Fitting a minibinder to a Spirosoma viral A-type inclusion protein

This site asks a binder to cover a largely helical surface where methionines and aromatic rings lie close to charged side chains. Burying nonpolar groups is generally favorable, but burying a charge without a partner is costly, so each contact has to suit its surroundings. The target is a Spirosoma protein annotated as a viral A-type inclusion protein, possibly just one domain of it, and the binder has 71 residues. All structures and binding effects described here are computed, and none is measured.

Target sequence: MLNIHFLVSSLLWLFVAGCQSNQHADTTTHSHSHSAASTADKPAAVASLEKDVLAVHDSLMPQMSELMRLQKALKTRLTDLNSQPPSAALTQQKEQGLAVSLALVKTDNAMMDWMHGYNGDTLAKLDQSKALAYLKDQQQKVNALRQMMQQHIADAKTYLK

Starting binder: MTPEIRERLVEYLLEAYREKGYRVPDYDEEILRILGVEPTPEAVAAAREELEEAYNAAMARFWEILRREPR

Predicted complex (target, then binder):
Amino acid sequence: MLNIHFLVSSLLWLFVAGCQSNQHADTTTHSHSHSAASTADKPAAVASLEKDVLAVHDSLMPQMSELMRLQKALKTRLTDLNSQPPSAALTQQKEQGLAVSLALVKTDNAMMDWMHGYNGDTLAKLDQSKALAYLKDQQQKVNALRQMMQQHIADAKTYLK
Amino acid sequence: MTPEIRERLVEYLLEAYREKGYRVPDYDEEILRILGVEPTPEAVAAAREELEEAYNAAMARFWEILRREPR
Repeated sequence: MLNIHFLVSSLLWLFVAGCQSNQHADTTTHSHSHSAASTADKPAAVASLEKDVLAVHDSLMPQMSELMRLQKALKTRLTDLNSQPPSAALTQQKEQGLAVSLALVKTDNAMMDWMHGYNGDTLAKLDQSKALAYLKDQQQKVNALRQMMQQHIADAKTYLK
Repeated sequence: MTPEIRERLVEYLLEAYREKGYRVPDYDEEILRILGVEPTPEAVAAAREELEEAYNAAMARFWEILRREPR
């Protein structure tokens, strides 16, 4: 699955050294001639809505490790259930555990899909009307993601009690 | 874990996210082996907070790359 040789090679490549130490300064470097790079030039309404959308997403990011931990716990529980003699009660427990586990996988995929679908460069190329429409659409999606994540994490915790 | 080891772990996870396009849910044991720690359930439990911080840091860096990609 994961290749140790990849790790070593990747670390060397990720040390494209000159750029790393000044990542936040890149916007400052461009500011003298194009000081109005992307974010600083946004209309206030667009910037405010984008901030709201990203704040929701950023509040969900720390929960991704909890999602991963619950997925591992469910895998362990299902493995244990599969080692036991069959019964009607055991079948119900397995079906519930599988449904909860698949819901967590669906939530993980939905977060990745949202992250791949949201793009700041796309937003920067839109006029104000289209930028607001884009952001309102993304806001609906990230709010739905928040509700899904909260519900599925809670369901998993309840099942594992 | 030292800041240098943490940064190596974050870069490892970031590369896995970027190259494979998916989360790395079963890598706790492999990560501990890379760090020179015997990958027992006890060692995973003891390192859980640090592993969680590294996963979250790698995901945050992955997100910054994705949201800023030219399209």

The starting design is the first lead, and each mutant is made from and compared with the current lead. Edits are always in the binder.

The first mutant changes proline 25 to aspartate, in a loop whose backbone hydrogen-bonds to the target's Lys72. Predicted binding is reduced, and no reliable pose emerges. Proline's rigid ring may hold this loop in shape, a job that aspartate's charge cannot do.

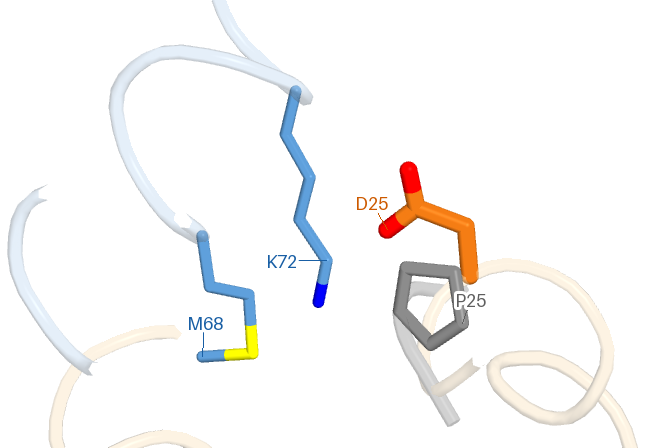
Proline 25 to aspartate near target Met68 and Lys72, with the old side chain gray, the new one orange and target residues blue. Dashes in these pictures mark polar contacts in a single prediction; the discussion ignores those that don't recur across predictions.

The next mutant combines lysine 20 to arginine, arginine 23 to glutamine, tyrosine 27 to leucine and isoleucine 34 to valine. Only Arg23 has steady contacts, a salt bridge to the target's Asp108 and packing against its Met112. The set is predicted to be neutral and is not kept. Gln23 just grazes the target, while a shifted pose brings binder Tyr22 onto target Met112 and binder Asp26 onto target Met68 and Lys72. These gains may offset the lost bridge.

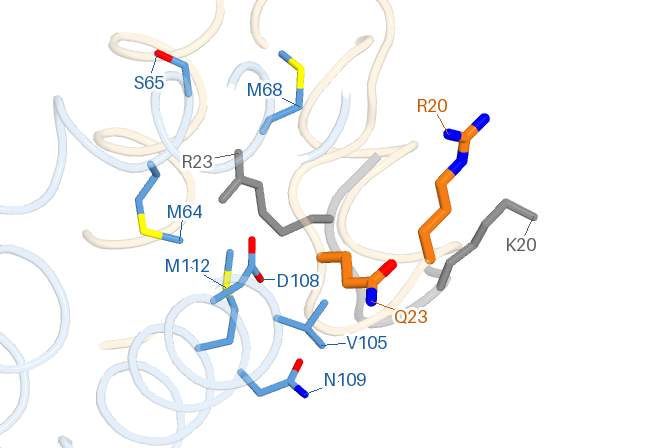
Arginine 23 to glutamine and lysine 20 to arginine, with target residues including Val105, Asp108, Asn109 and Met112.

Arginine 71 to glutamate alters the binder's tail, which hydrogen-bonds to the target's His116, Asp121 and Lys125 and rests on its Asn119. The calculation disfavors this edit and leaves the pose uncertain. Glutamate probably cannot replace arginine as a donor to the backbone of His116, and it may be repelled by Asp121.

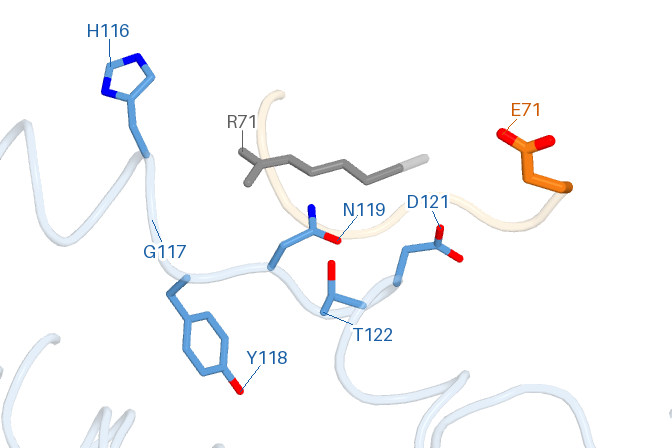
Arginine 71 to glutamate, with target His116, Asn119 and Asp121.

Another mutant joins glutamate 19 to lysine, aspartate 26 to glutamate, arginine 48 to lysine and leucine 66 to glutamate. Glu19 has no steady partner, Asp26 brushes target Lys72, Arg48 lies against the like-charged target Arg69, and Leu66 packs against target Met115 and His116. By the model, this mutant is much less likely to bind, with no dependable pose. A charge in Leu66's nonpolar niche is a plausible cause, though it is not tested alone.

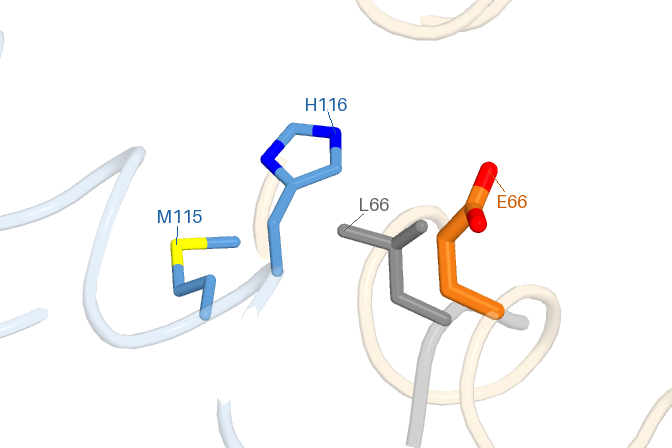
Leucine 66 to glutamate, with target Met115 and His116.

Threonine 2 to leucine, glutamate 7 to glutamine, arginine 23 to histidine and glutamate 52 to isoleucine come next. Thr2 and Glu7 make no steady contact, Arg23 pairs with target Asp108 and lies on Met112, and Glu52 rests against target Ser65. Predicted binding is greatly improved, and this mutant becomes the current lead. Ile52 reaches the target's Ser65, Met68, Arg69 and Lys72, while His23 only skims Asp108. The pose shifts, adding links from binder Gly21, Tyr22 and Asp26 to target His116, Asp113 and Lys72, respectively. Isoleucine plausibly suits the methionine and the hydrocarbon stems of the basic residues, but the credit belongs to the four edits together.

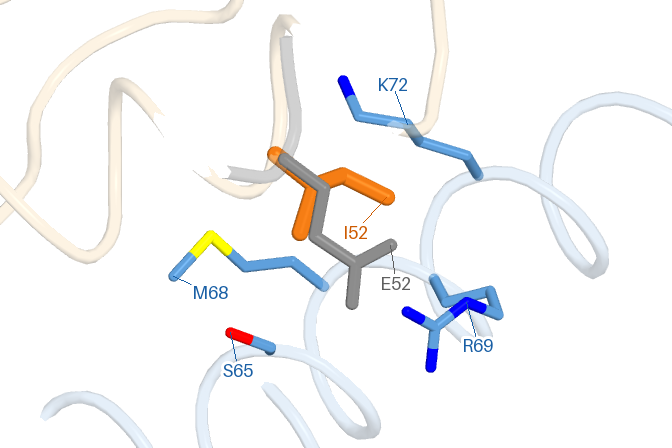
Glutamate 52 to isoleucine, with target Ser65, Met68, Arg69 and Lys72.

Valine 10 to isoleucine adds one carbon to a first-helix residue with no steady target contact. It is predicted to be strongly deleterious. Ile10 also stays off the target, but the pose moves, and binder Tyr22 and Asp26 lose their links to target Asp113 and Lys72. The extra bulk may disturb the binder's own packing.

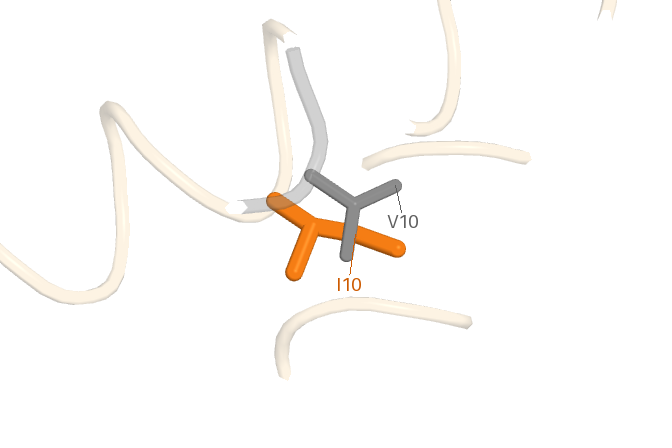
Valine 10 to isoleucine, with no target residue close enough to draw.

The following mutant edits the third helix: glutamate 49 to methionine, glutamate 53 to threonine, asparagine 56 to valine and tryptophan 63 to alanine. Glu49 forms a salt bridge with target Arg69, Glu53 has no steady partner, and Asn56 hydrogen-bonds to target Ser65 and the Met61 backbone. Trp63 nestles among the target's Leu54, His57, Trp114, Met115 and Tyr118. Predicted binding is sharply reduced, and the model cannot place the binder with confidence. Losing the large ring, the hydrogen bonds or the salt bridge could each contribute.

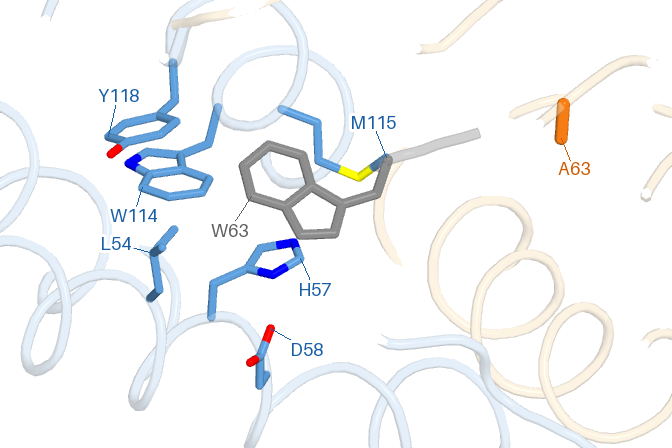
Tryptophan 63 to alanine, with target Leu54, His57, Trp114, Met115 and Tyr118.

Arginine 61 to tryptophan replaces a side chain lying against the target's Phe15. The calculation strongly disfavors it. Trp61 finds no steady partner, and in the shifted pose binder Gly21, Tyr22 and Asp26 lose contacts. A rigid ring may be unable to follow the path of arginine's flexible chain.

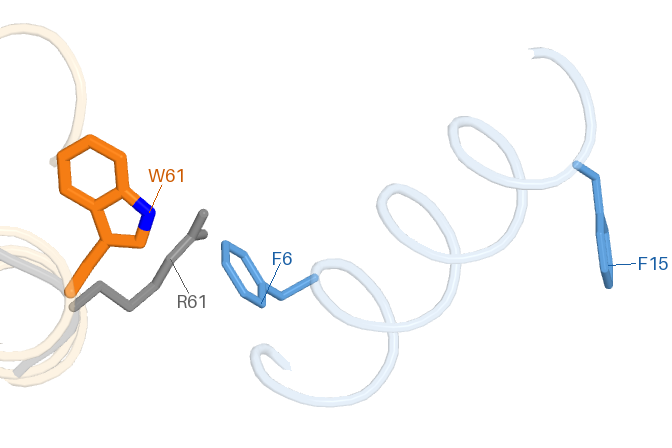
Arginine 61 to tryptophan, with target Phe6 and Phe15.

Glutamate 53 to phenylalanine changes a residue without a steady target partner. The model rates this mutant far less likely to bind. Phe53 gains no contact, and the same three loop contacts disappear as the pose shifts. The local contacts do not explain why.

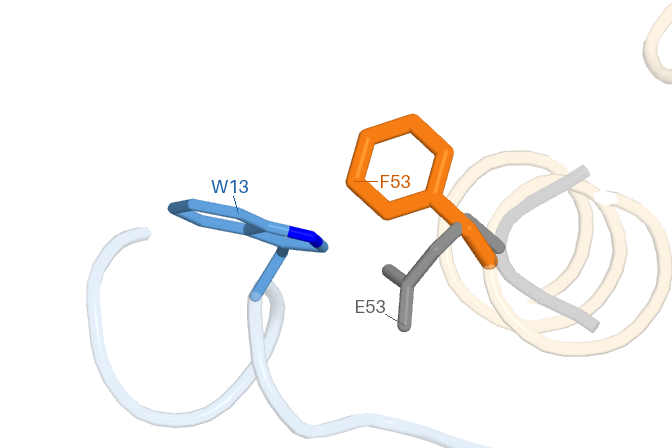
Glutamate 53 to phenylalanine, with target Trp13.

Next come alanine 57 to arginine, methionine 59 to tyrosine, tryptophan 63 to isoleucine and arginine 68 to tryptophan. Ala57 has no steady contact, Met59 sits among the target's Met61, Met64, Met112 and Met115, Trp63 fills its partly aromatic pocket, and Arg68 grazes target Ala17, Gly18 and Asn119. The combination is predicted to be highly deleterious, with no trustworthy pose. Tyrosine may fit the methionine cluster poorly, and isoleucine, like alanine, may underfill the pocket, but neither edit is isolated.

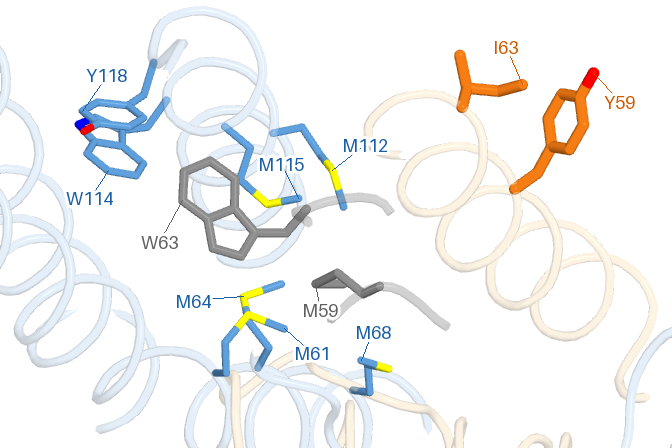
Methionine 59 to tyrosine and tryptophan 63 to isoleucine, with target Met61, Met64, Met112, Trp114, Met115 and Tyr118.

Glutamate 64 to arginine reverses a charge that has no steady target contact. Predicted binding is much reduced. Arg64 finds no partner either, while binder Asn56 loses its bond to the target's Met61 backbone and Tyr22 and Asp26 again lose contacts. The effect appears indirect, and its cause is unclear.

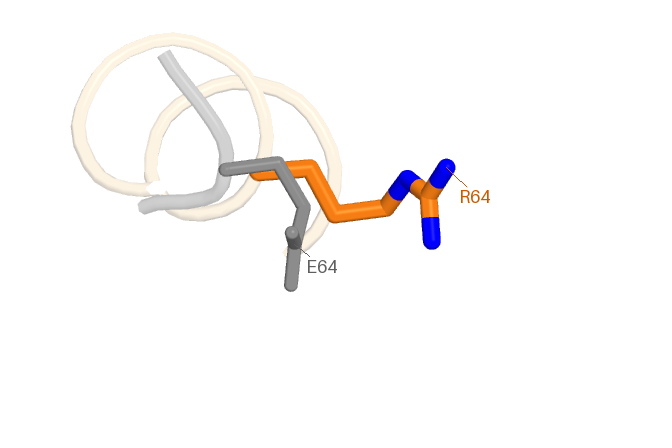
Glutamate 64 to arginine, with no target residue within drawing range.

A further mutant carries arginine 8 to tyrosine, leucine 9 to isoleucine, leucine 13 to tryptophan and proline 70 to alanine. Arg8 leans on target Leu7, Pro70 brushes target Asp121, and the two leucines have no steady target contact. The calculation heavily disfavors the set and settles on no clear pose. Changing the leucines may upset the binder's fold, although any of the edits could be responsible.

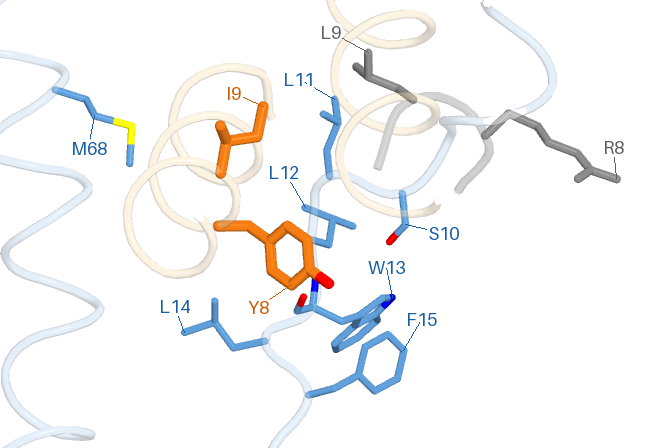
Arginine 8 to tyrosine and leucine 9 to isoleucine, with target residues including Leu11, Leu14 and Phe15.

Aspartate 28 to asparagine removes the charge from a residue that forms a salt bridge with target Lys72. This mutant is far less likely to bind, by the model. The binder takes a different pose, with Asn28 only glancing off target Met68. Since the two side chains are similar in size, the charge is probably what matters.

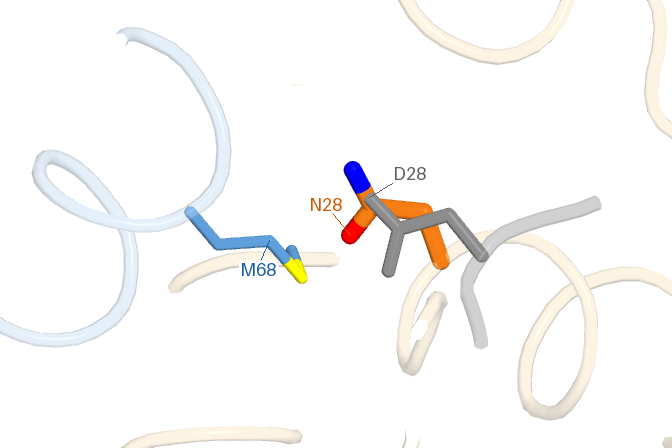
Aspartate 28 to asparagine, with target Met68.

Arginine 68 to alanine trims a side chain in light contact with the target's Ala17, Gly18 and Asn119. The edit is predicted to be very deleterious. Ala68 has no steady contact, binder Leu66 and Arg67 lose their hydrogen bonds to target Asn119 and Gly120, and binder Asp26 loses its salt bridge. Arginine may help position the end of this helix, though its slight contacts hardly explain so large an effect.

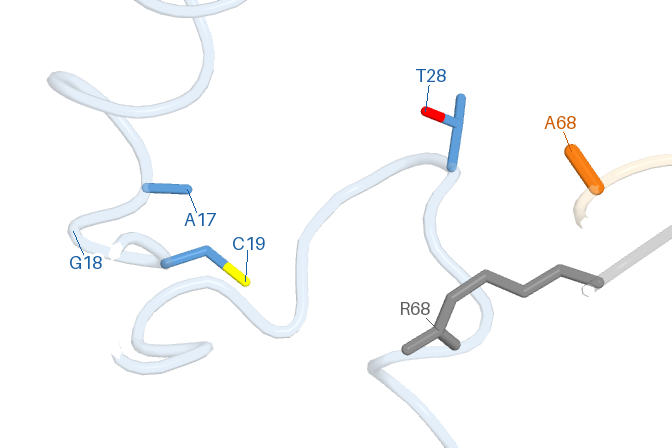
Arginine 68 to alanine, with target Ala17, Gly18 and Cys19.

Alanine 16 to leucine enlarges a first-helix residue that has no steady target contact. Predicted binding is improved, and this mutant becomes the current lead. Leu16 makes no steady contact itself, but the pose adjusts so that binder Tyr22, His23 and Pro25 pack against target Asn109, Met112 and Met68, respectively, while some other packing is lost. Leucine may brace the neighboring loop from within the binder.

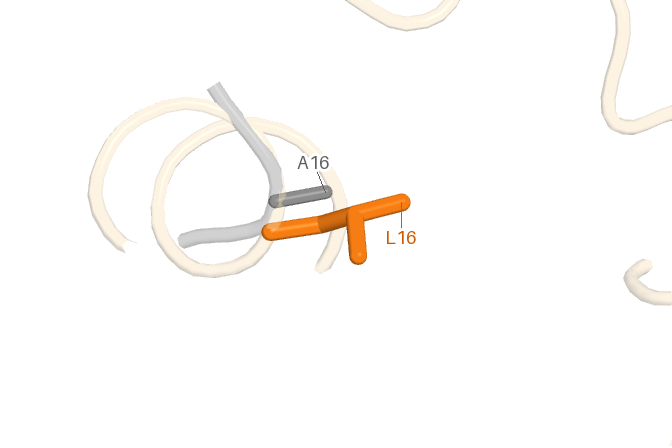
Alanine 16 to leucine, with no target residue near enough to show.

Isoleucine 5 to alanine, arginine 8 to alanine, glutamate 19 to arginine and glutamate 30 to aspartate are made together. Ile5 and Arg8 lie against target Phe15 and Leu14, Glu30 grazes target Ile4, and Glu19 has no steady partner. The calculation disfavors this mutant by a wide margin. None of the new residues holds a contact, and binder Leu66 and Arg67 lose hydrogen bonds to the target's loop. Shorter side chains probably give up useful nonpolar packing, though the individual effects are unknown.

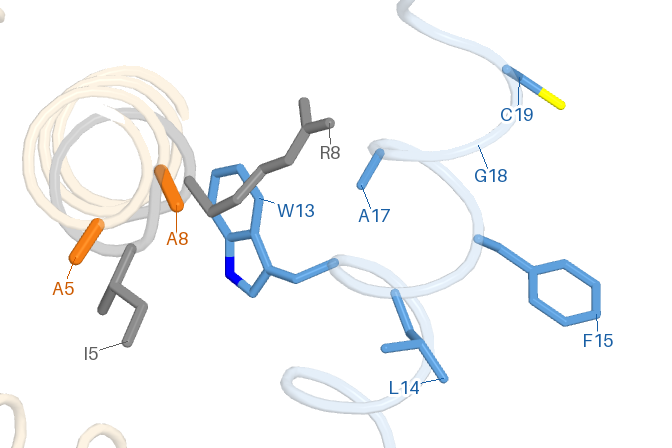
Arginine 8 to alanine and isoleucine 5 to alanine, with target residues including Leu14 and Phe15.

Proline 70 to isoleucine changes a tail residue that lightly touches target Asp121. Predicted binding is greatly reduced, and the pose is unresolved. Proline may keep the flanking Glu69 and Arg71 aligned for hydrogen bonding, which would also fit the result for the mutant containing Ala70.

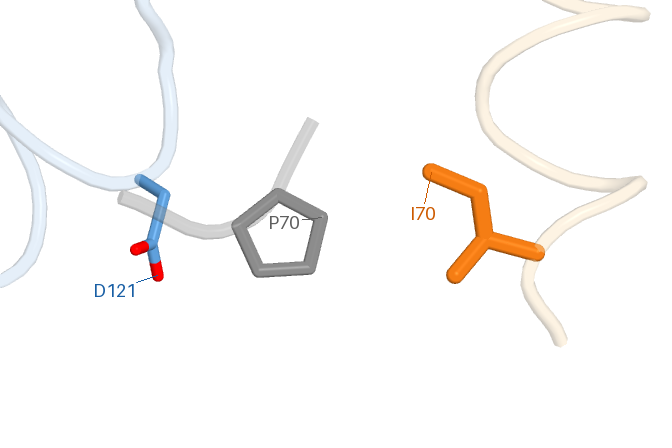
Proline 70 to isoleucine, with target Asp121.

The best design overall carries threonine 2 to leucine, glutamate 7 to glutamine, alanine 16 to leucine, arginine 23 to histidine and glutamate 52 to isoleucine. Its predicted binding is greatly improved over the start, and its interface is modelled with confidence.

Final binder: MLPEIRQRLVEYLLELYREKGYHVPDYDEEILRILGVEPTPEAVAAAREELIEAYNAAMARFWEILRREPR

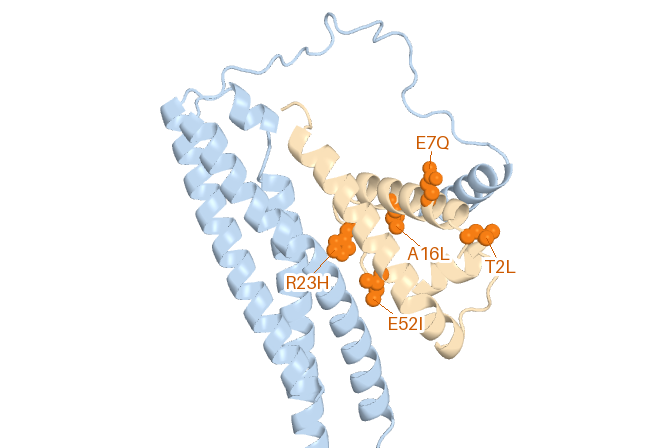
The final complex, with the target pale blue, the binder pale orange and side chains that differ from the start as orange spheres.

For this target, the predictions favor a nonpolar face on the binder's third helix: branched Ile52 beside target Met68, flexible Met59 in the methionine cluster, large Trp63 by target Trp114 and Tyr118, and Leu66 on target Met115. These preferences are inferred from contacts and combined edits. Polar binder residues complete the interface, with Asn56 bonding to target Ser65, Glu49 pairing with target Arg69, and Tyr22 and His23 bonding to target Asp113 and Asp108.

Single edits support keeping a negative charge at binder position 28 opposite target Lys72, prolines at 25 and 70, arginines at 61, 68 and 71, and leucine at 16. The predictions argue against shrinking Trp63, putting a charge at 66, or assuming that positions off the interface are free to change, since the single substitutions at 10, 53 and 64 all reduce modelled binding sharply.